Side-chain substitutions in a minibinder against a Halomonadaceae DUF4019 protein

The starting design is an 87-residue minibinder that meets its target, a DUF4019 domain-containing protein from Halomonadaceae, mainly through its first strand and second helix. All structures and effects on binding described here are computed, not measured.

Target: MRKLLALCFTTLLLTLPAYAKASVQAAEAAALAWLAAVDRGEYQQAWDEASPLLQAPLSAAMLQRTISLSRRDFGAAETRRRVRVSQYTSMPGAPRGDYKEFTFQTRFENNPRVMEVVTPHLENGTWRVSGYYIE

Starting design: MKKRIRIEIGGEGTEKVARRRPPLLEFLDVEGYELVSLVRARDARELRRAVEEQLNSVEADDDDSYVLRVVMLRDGGAYVGAYRRRR

Computed backbone of the complex, before any changes:
Amino acid sequence: MRKLLALCFTTLLLTLPAYAKASVQAAEAAALAWLAAVDRGEYQQAWDEASPLLQAPLSAAMLQRTISLSRRDFGAAETRRRVRVSQYTSMPGAPRGDYKEFTFQTRFENNPRVMEVVTPHLENGTWRVSGYYIE
Amino acid sequence: MKKRIRIEIGGEGTEKVARRRPPLLEFLDVEGYELVSLVRARDARELRRAVEEQLNSVEADDDDSYVLRVVMLRDGGAYVGAYRRRR
């Protein structure tokens, strides 16, 4: 009879990366959904679905104005891919929490390589965008 | 050529135990930038007005890189800082 050795120790270790990947995927989905609203010019929707951290200093009209200034002369967004993700529990001047900072490389009609930084914040089980800027 | 405006939104953290709380100026320090305006807002209405005024000022300036940083306070107010890239 061959003895079968149980691999229980390796099974537990394999689940840790799956939890981390799912958290990143959920945060990224929120960032991309928010960017899709911005790209369509649906700034009221983008504002409504944002974190209270973004909503407090900005009206929807001011959000539109800020993004339009940052994207001036770029034209329409065409393609986007994630090039970096960073995680923070504290940022300068921010409440403690769970932040995931995504950097996307985005091609626009008139600017082929733009680095967009979008930062969802975990709020009661839901990721909501709390920050946006262009590097 | 292109104008870049970075709005950073945050608040004072609370440390439970004998950790040093950073001073307000440390929260307002942005590496590579100099603070060029600082406004105290007492409530949400003043906050939005202060941000709009800073945005107007930044739009009128010829410089191409700014940071607007908002530090939310526990009393419901905020500081609004505008920063220009250090020369």
């Amino acid at each position: 009879m061959r003895k079968l050795l149980a691999l229980c120790f390796t099974t537990l270790l394999l689940t840790l990366p799956a939890y981390a990947k799912a958290s990143v995927q959920a945060a990224e989905a929120a960032a991309l959904a928010w960017l899709a609203a911005v790209d369509r010019g649906e700034y009221q929707q983008a504002w409504d679905e944002a974190s209270p951290l973004l909503q407090a200093p900005l009206s929807a009209a001011m959000l539109q104005r800020t993004i339009s200034l940052s994207r001036r002369d770029f034209g329409a967004a065409e393609t986007r891919r994630r090039v970096r993700v960073s995680q923070y529990t504290s940022m300068p001047g921010a409440p403690r929490g769970d932040y995931k900072e995504f950097t996307f490389q985005t091609r626009f009609e008139n600017n082929p390589r733009v680095m967009e930084v979008v930062t969802p914040h975990l709020e009661n089980g839901t990721w909501r965008v709390s920050g946006y800027y262009i590097e | 050529m292109k104008k870049r405006i970075r709005i950073e939104i945050g608040g004072e953290g609370t440390e439970k135990v004998a950790r040093r709380r950073p001073p307000l100026l440390e929260f307002l320090d942005v590496e590579g930038y100099e603070l060029v305006s600082l406004v105290r807002a007492r409530d949400a209405r003043e906050l939005r007005r202060a941000v709009e005024e800073q945005l107007n000022s930044v739009e009128a300036d010829d410089d191409d890189s700014y940071v607007l940083r908002v530090v939310m306070l526990r009393d419901g107010g905020a500081y609004v800082g505008a920063y220009r890239r250090r020369r």

Along the strand, binder I5, I7 and I9 lie against a largely nonpolar patch formed by target L53, L54, P57, T66 and L69, while binder R6 rests on target Y133. From the helix, binder R48 hydrogen-bonds to the backbone of target Q55 and A56, and binder N56 and E59 engage target R65.

1. The first round substitutes I to L at position 5 and I to F at position 7. Predicted binding is stronger, and this becomes the running best. Binder L5 retains target L69 and its backbone hydrogen bond to S70 while adding T66; binder F7 retains target T66 and adds L58. Both plausibly cover the nonpolar patch more fully, though their contributions cannot be separated.

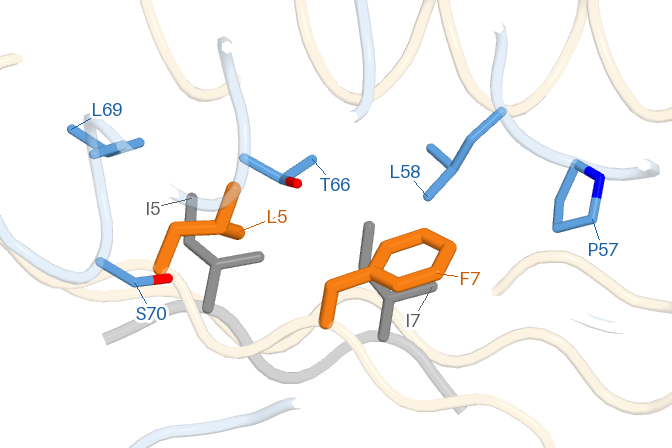
I to L at position 5 and I to F at position 7 near target L58, T66, L69 and S70, with old side chains gray, new ones orange and target residues blue. Only one of the repeated predictions is pictured each time, with dashes for its possible hydrogen bonds; the description keeps to bonds found in a majority of the models.

2. Pairing E to L at position 12 with N to F at position 56 is disfavored by the calculation. Binder loop residue 12, previously without a steady partner, only grazes target M91 and P92. Binder F56 lies against target R65 but cannot supply the asparagine's hydrogen bond, a possible cost.

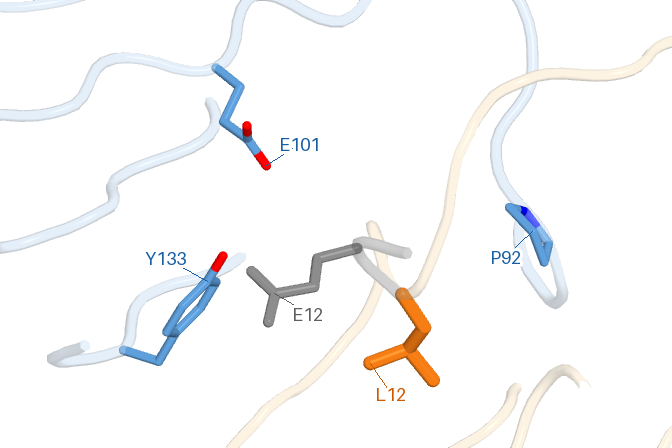
E to L at position 12, with target P92, E101 and Y133.

3. With L to N at position 5 and T to Y at position 14, predicted binding is weaker. Binder N5 keeps target L69 but loses T66 and S70, and binder loop residue 14 leaves target P92. A polar amide probably suits the greasy patch poorly, although either substitution could be responsible.

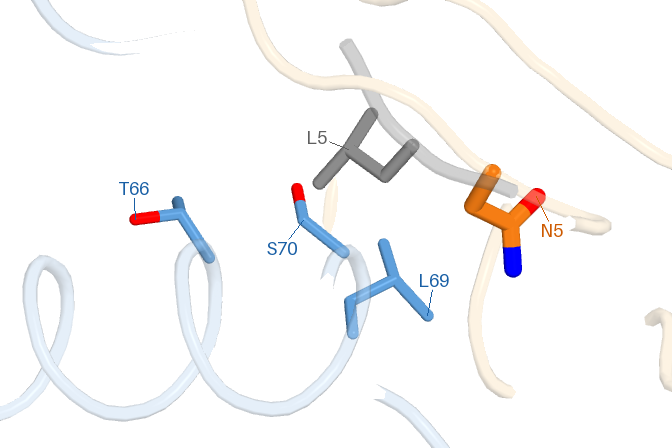
L to N at position 5, with target T66, L69 and S70.

4. The combination of K to Y at position 2 and E to T at position 52 is computed to be unfavorable. Binder Y2 trades a salt bridge with target D73 for contact with F74 and N111. The short binder T52 gives up a salt bridge to target R65 and scarcely reaches M62. The lost charge pairs or the looser packing may contribute.

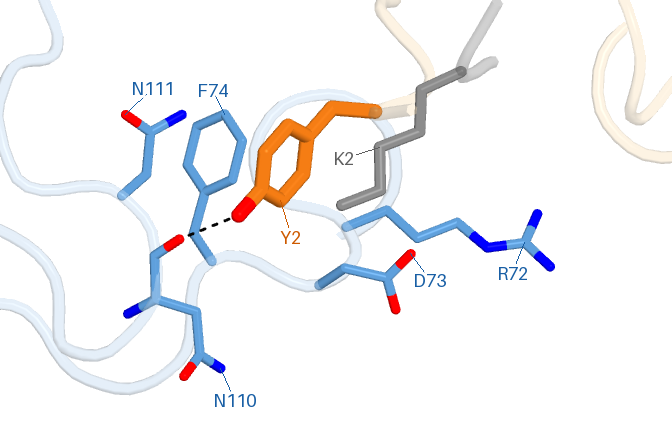
K to Y at position 2, with target D73, F74 and N111.

5. Substituting R to K at position 4 and E to I at position 52 makes predicted binding much weaker. Binder R4 had rested on target F74, and binder E52 had engaged target M62 and R65. The variant cannot be placed reliably, so no new contacts are available to explain the decline.

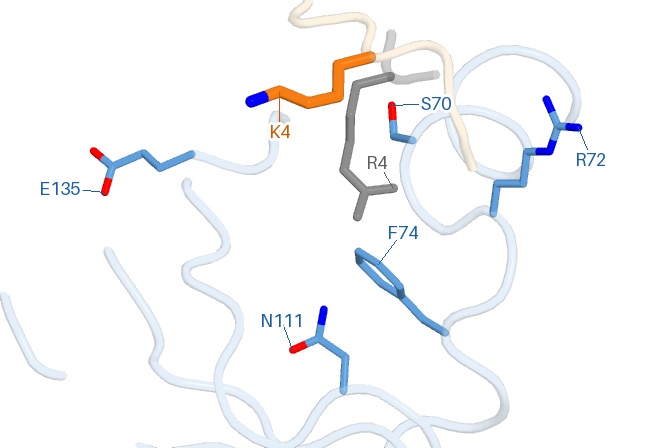
R to K at position 4, laid onto the earlier design's pose, with target R72, F74 and E135.

6. Next come F to L at position 7 and L to I at position 47, which the calculation disfavors. Binder L7 reaches target L58 and T66 as the phenylalanine did, but offers less surface. Binder I47, in the helix, keeps target P57 and loses A56. Thinner nonpolar coverage is a reasonable explanation.

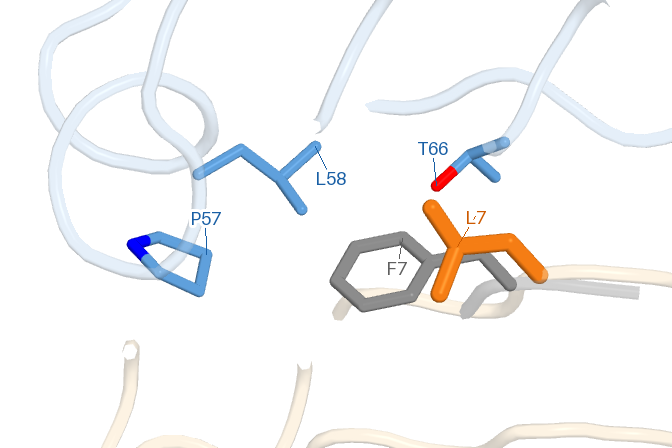
F to L at position 7, with target P57, L58 and T66.

7. V to W at position 51, together with M to S at position 72, is computed to be highly unfavorable. The binding arrangement becomes uncertain. Binder V51 had touched target M62, where tryptophan may be too bulky, while binder M72, on the third strand, had made a backbone hydrogen bond with target G93.

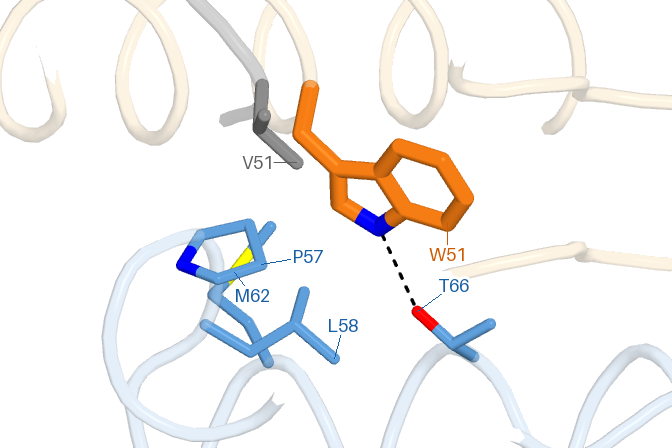
V to W at position 51, with target L58, M62 and T66.

8. A single substitution, E to Q at position 52, leaves predicted binding essentially unchanged, and the running best stands. Binder Q52 keeps the contact with target M62 but not the salt bridge to R65. The charge thus appears dispensable; side-chain reach may matter more, consistent with the poorer variants carrying threonine or isoleucine here.

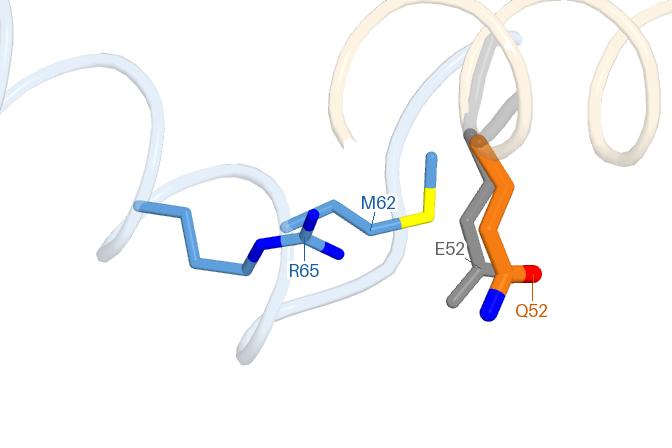
E to Q at position 52, with target M62 and R65.

9. When R to D at position 6 accompanies F to Y at position 27, predicted binding is far weaker. No dependable complex emerges. Binder R6 had lain against target Y133, and binder F27, in the first helix, against target P92. Aspartate lacks arginine's reach and positive charge, both useful beside an aromatic ring, but its effect is not isolated.

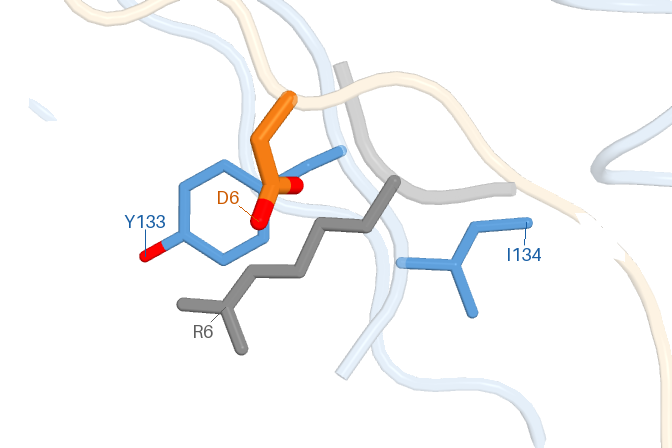
R to D at position 6, with target Y133 and I134.

10. On its own, L to E at position 5 is strongly disfavored by the calculation. The binder no longer settles convincingly on the target. Placing a carboxylate where leucine met target T66 and L69 probably strips it of water without compensation, in keeping with the asparagine result in round 3.

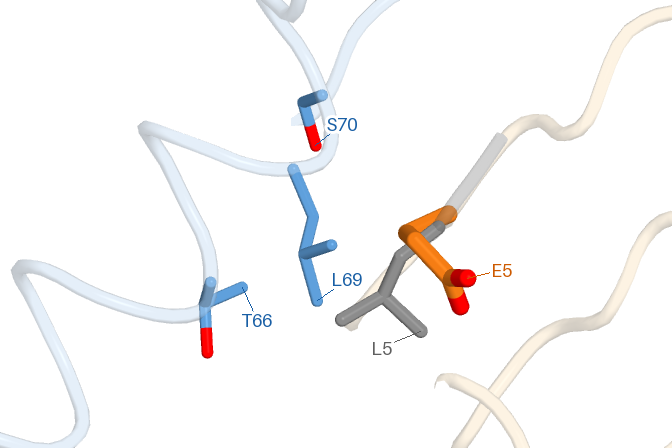
L to E at position 5, with target T66, L69 and S70.

11. This round joins R to Y at position 4 with V to L at position 51, and predicted binding is much weaker. The original residues touched target F74 and M62, respectively, but the variant has no trustworthy placement. Both enlargements of binder V51 have now fared badly, hinting at limited room, though each came with another substitution.

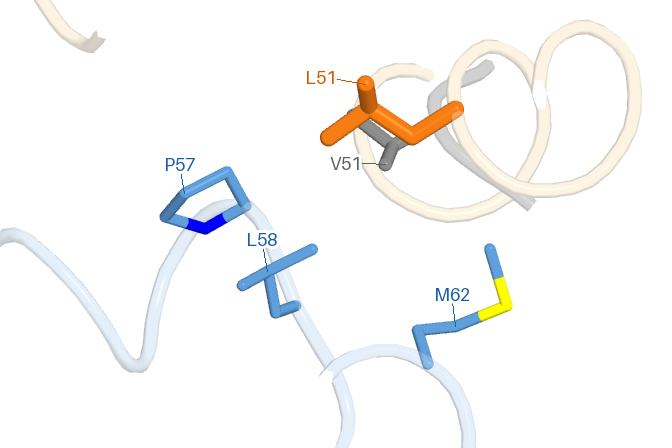
V to L at position 51, with target P57, L58 and M62.

12. A to R at position 44 is computed to be favorable and is carried into the running best. The binder's alanine only brushed target A56, whereas the longer arginine lies against it. Nearby, binder R48 gains target P57 and loses M62. The gain may reflect better packing along this edge of the helix, as no new salt bridge appears.

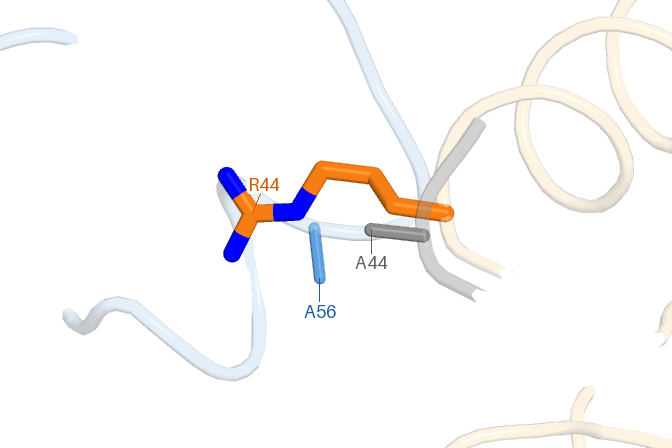
A to R at position 44, with target A56.

13. After R to P at position 48, predicted binding is far weaker. Binder R48 had hydrogen-bonded to the backbone of target Q55 and A56 and leaned on P57 and L58; proline merely skims A56 and P57. Proline cannot donate those bonds and may also distort the helix, which would fit binder R44 and V51 losing their previous contacts.

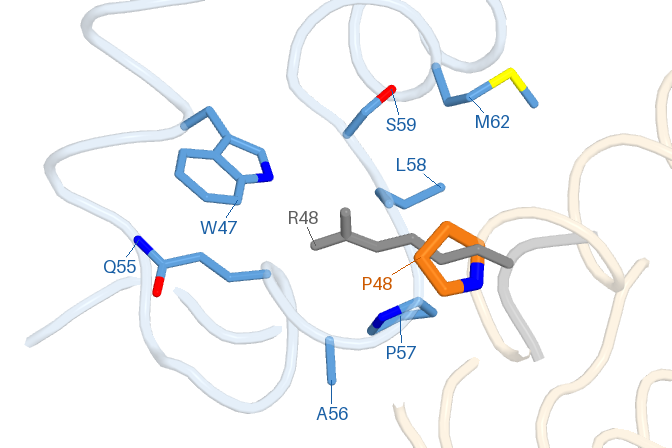
R to P at position 48, with target Q55, A56, P57 and L58.

14. The calculation strongly disfavors E to R at position 59. Binder E59 formed a salt bridge with target R65, while the arginine finds no steady partner. The side-chain links from binder E52 and N56 to target R65 also vanish, suggesting that like-charge repulsion upsets the whole polar cluster.

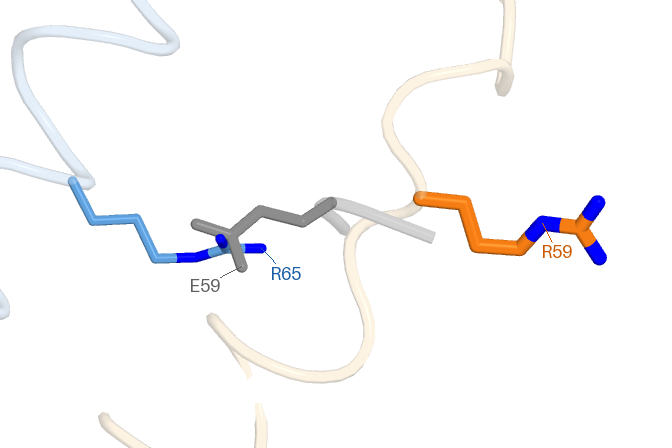
E to R at position 59, with target R65.

15. With G to Q at position 11 and M to Q at position 72, predicted binding is much stronger, giving a new running best. Binder Q11 rests against target L53, where glycine had only grazed P92. Binder Q72 exchanges the backbone link to target G93 for a hydrogen bond to the L53 backbone. The binder also shifts, bringing its E8, I9 and T14 against target Y133, L54 and Y88, respectively. The benefit may therefore be spread across the interface, and neither glutamine can be credited alone.

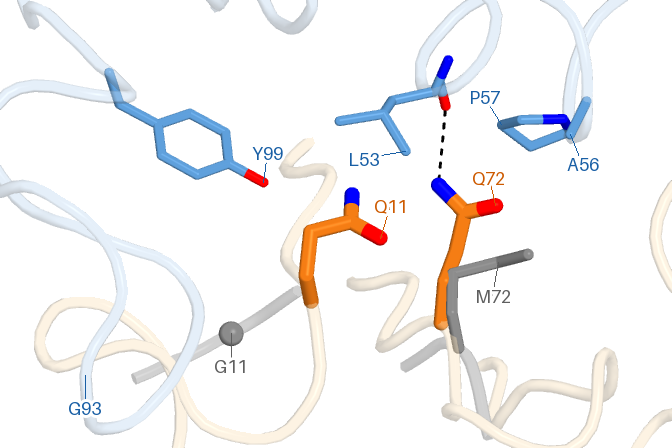
G to Q at position 11 and M to Q at position 72, with target L53, G93 and Y99.

16. R to P at position 4 is computed to be highly unfavorable. Binder R4 had lain against target R72 despite their like charges; proline instead touches target S70 and F74. Elsewhere, binder V58 loses target L69. Proline may constrain the loop entering the first strand, but this would not explain the lysine and tyrosine variants, and the contacts leave the apparent preference for arginine unresolved.

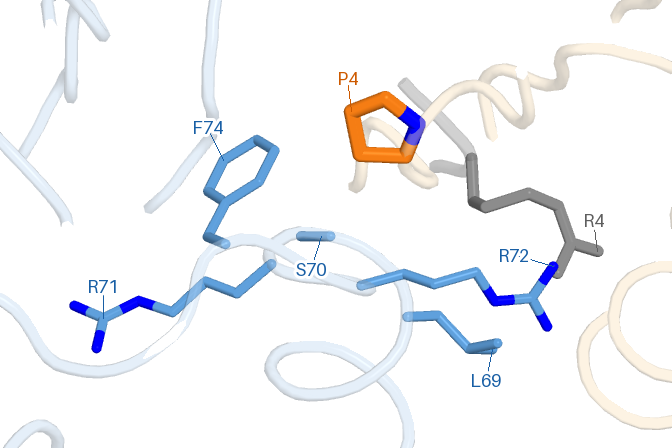
R to P at position 4, with target S70, R72 and F74.

The best design overall comes from round 15 and carries the substitutions of rounds 1, 12 and 15. Its predicted binding is much stronger than at the start, and its interface is modelled with confidence.

Final design: MKKRLRFEIGQEGTEKVARRRPPLLEFLDVEGYELVSLVRARDRRELRRAVEEQLNSVEADDDDSYVLRVVQLRDGGAYVGAYRRRR

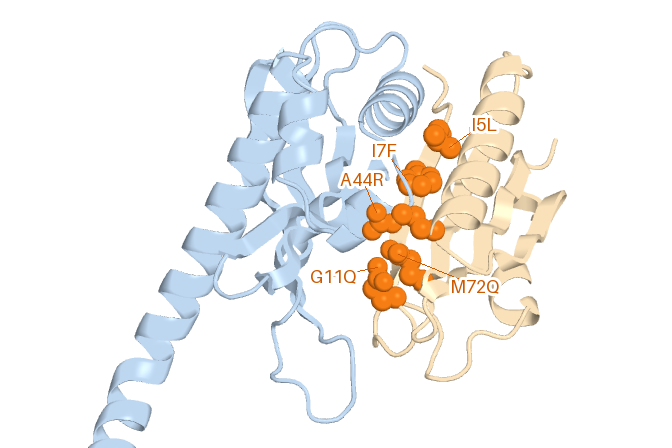
The whole final complex, with the target pale blue, the binder pale orange and side chains that differ from the start as orange spheres.

For this target, the predictions favor nonpolar strand residues, binder L5, F7 and I9, covering target L54, P57, L58, T66 and L69, with binder R6 retained beside target Y133. On the helix, they favor arginines at 44 and 48 near target A56 and an acid at 59 facing target R65. Position 52 accepts glutamate or glutamine, and valine is the safest choice at 51. Glutamines at 11 and 72, both engaging target L53, are favored as a pair. The clearest things to avoid are an acid at position 5, proline at 4 or 48, and a positive charge at 59.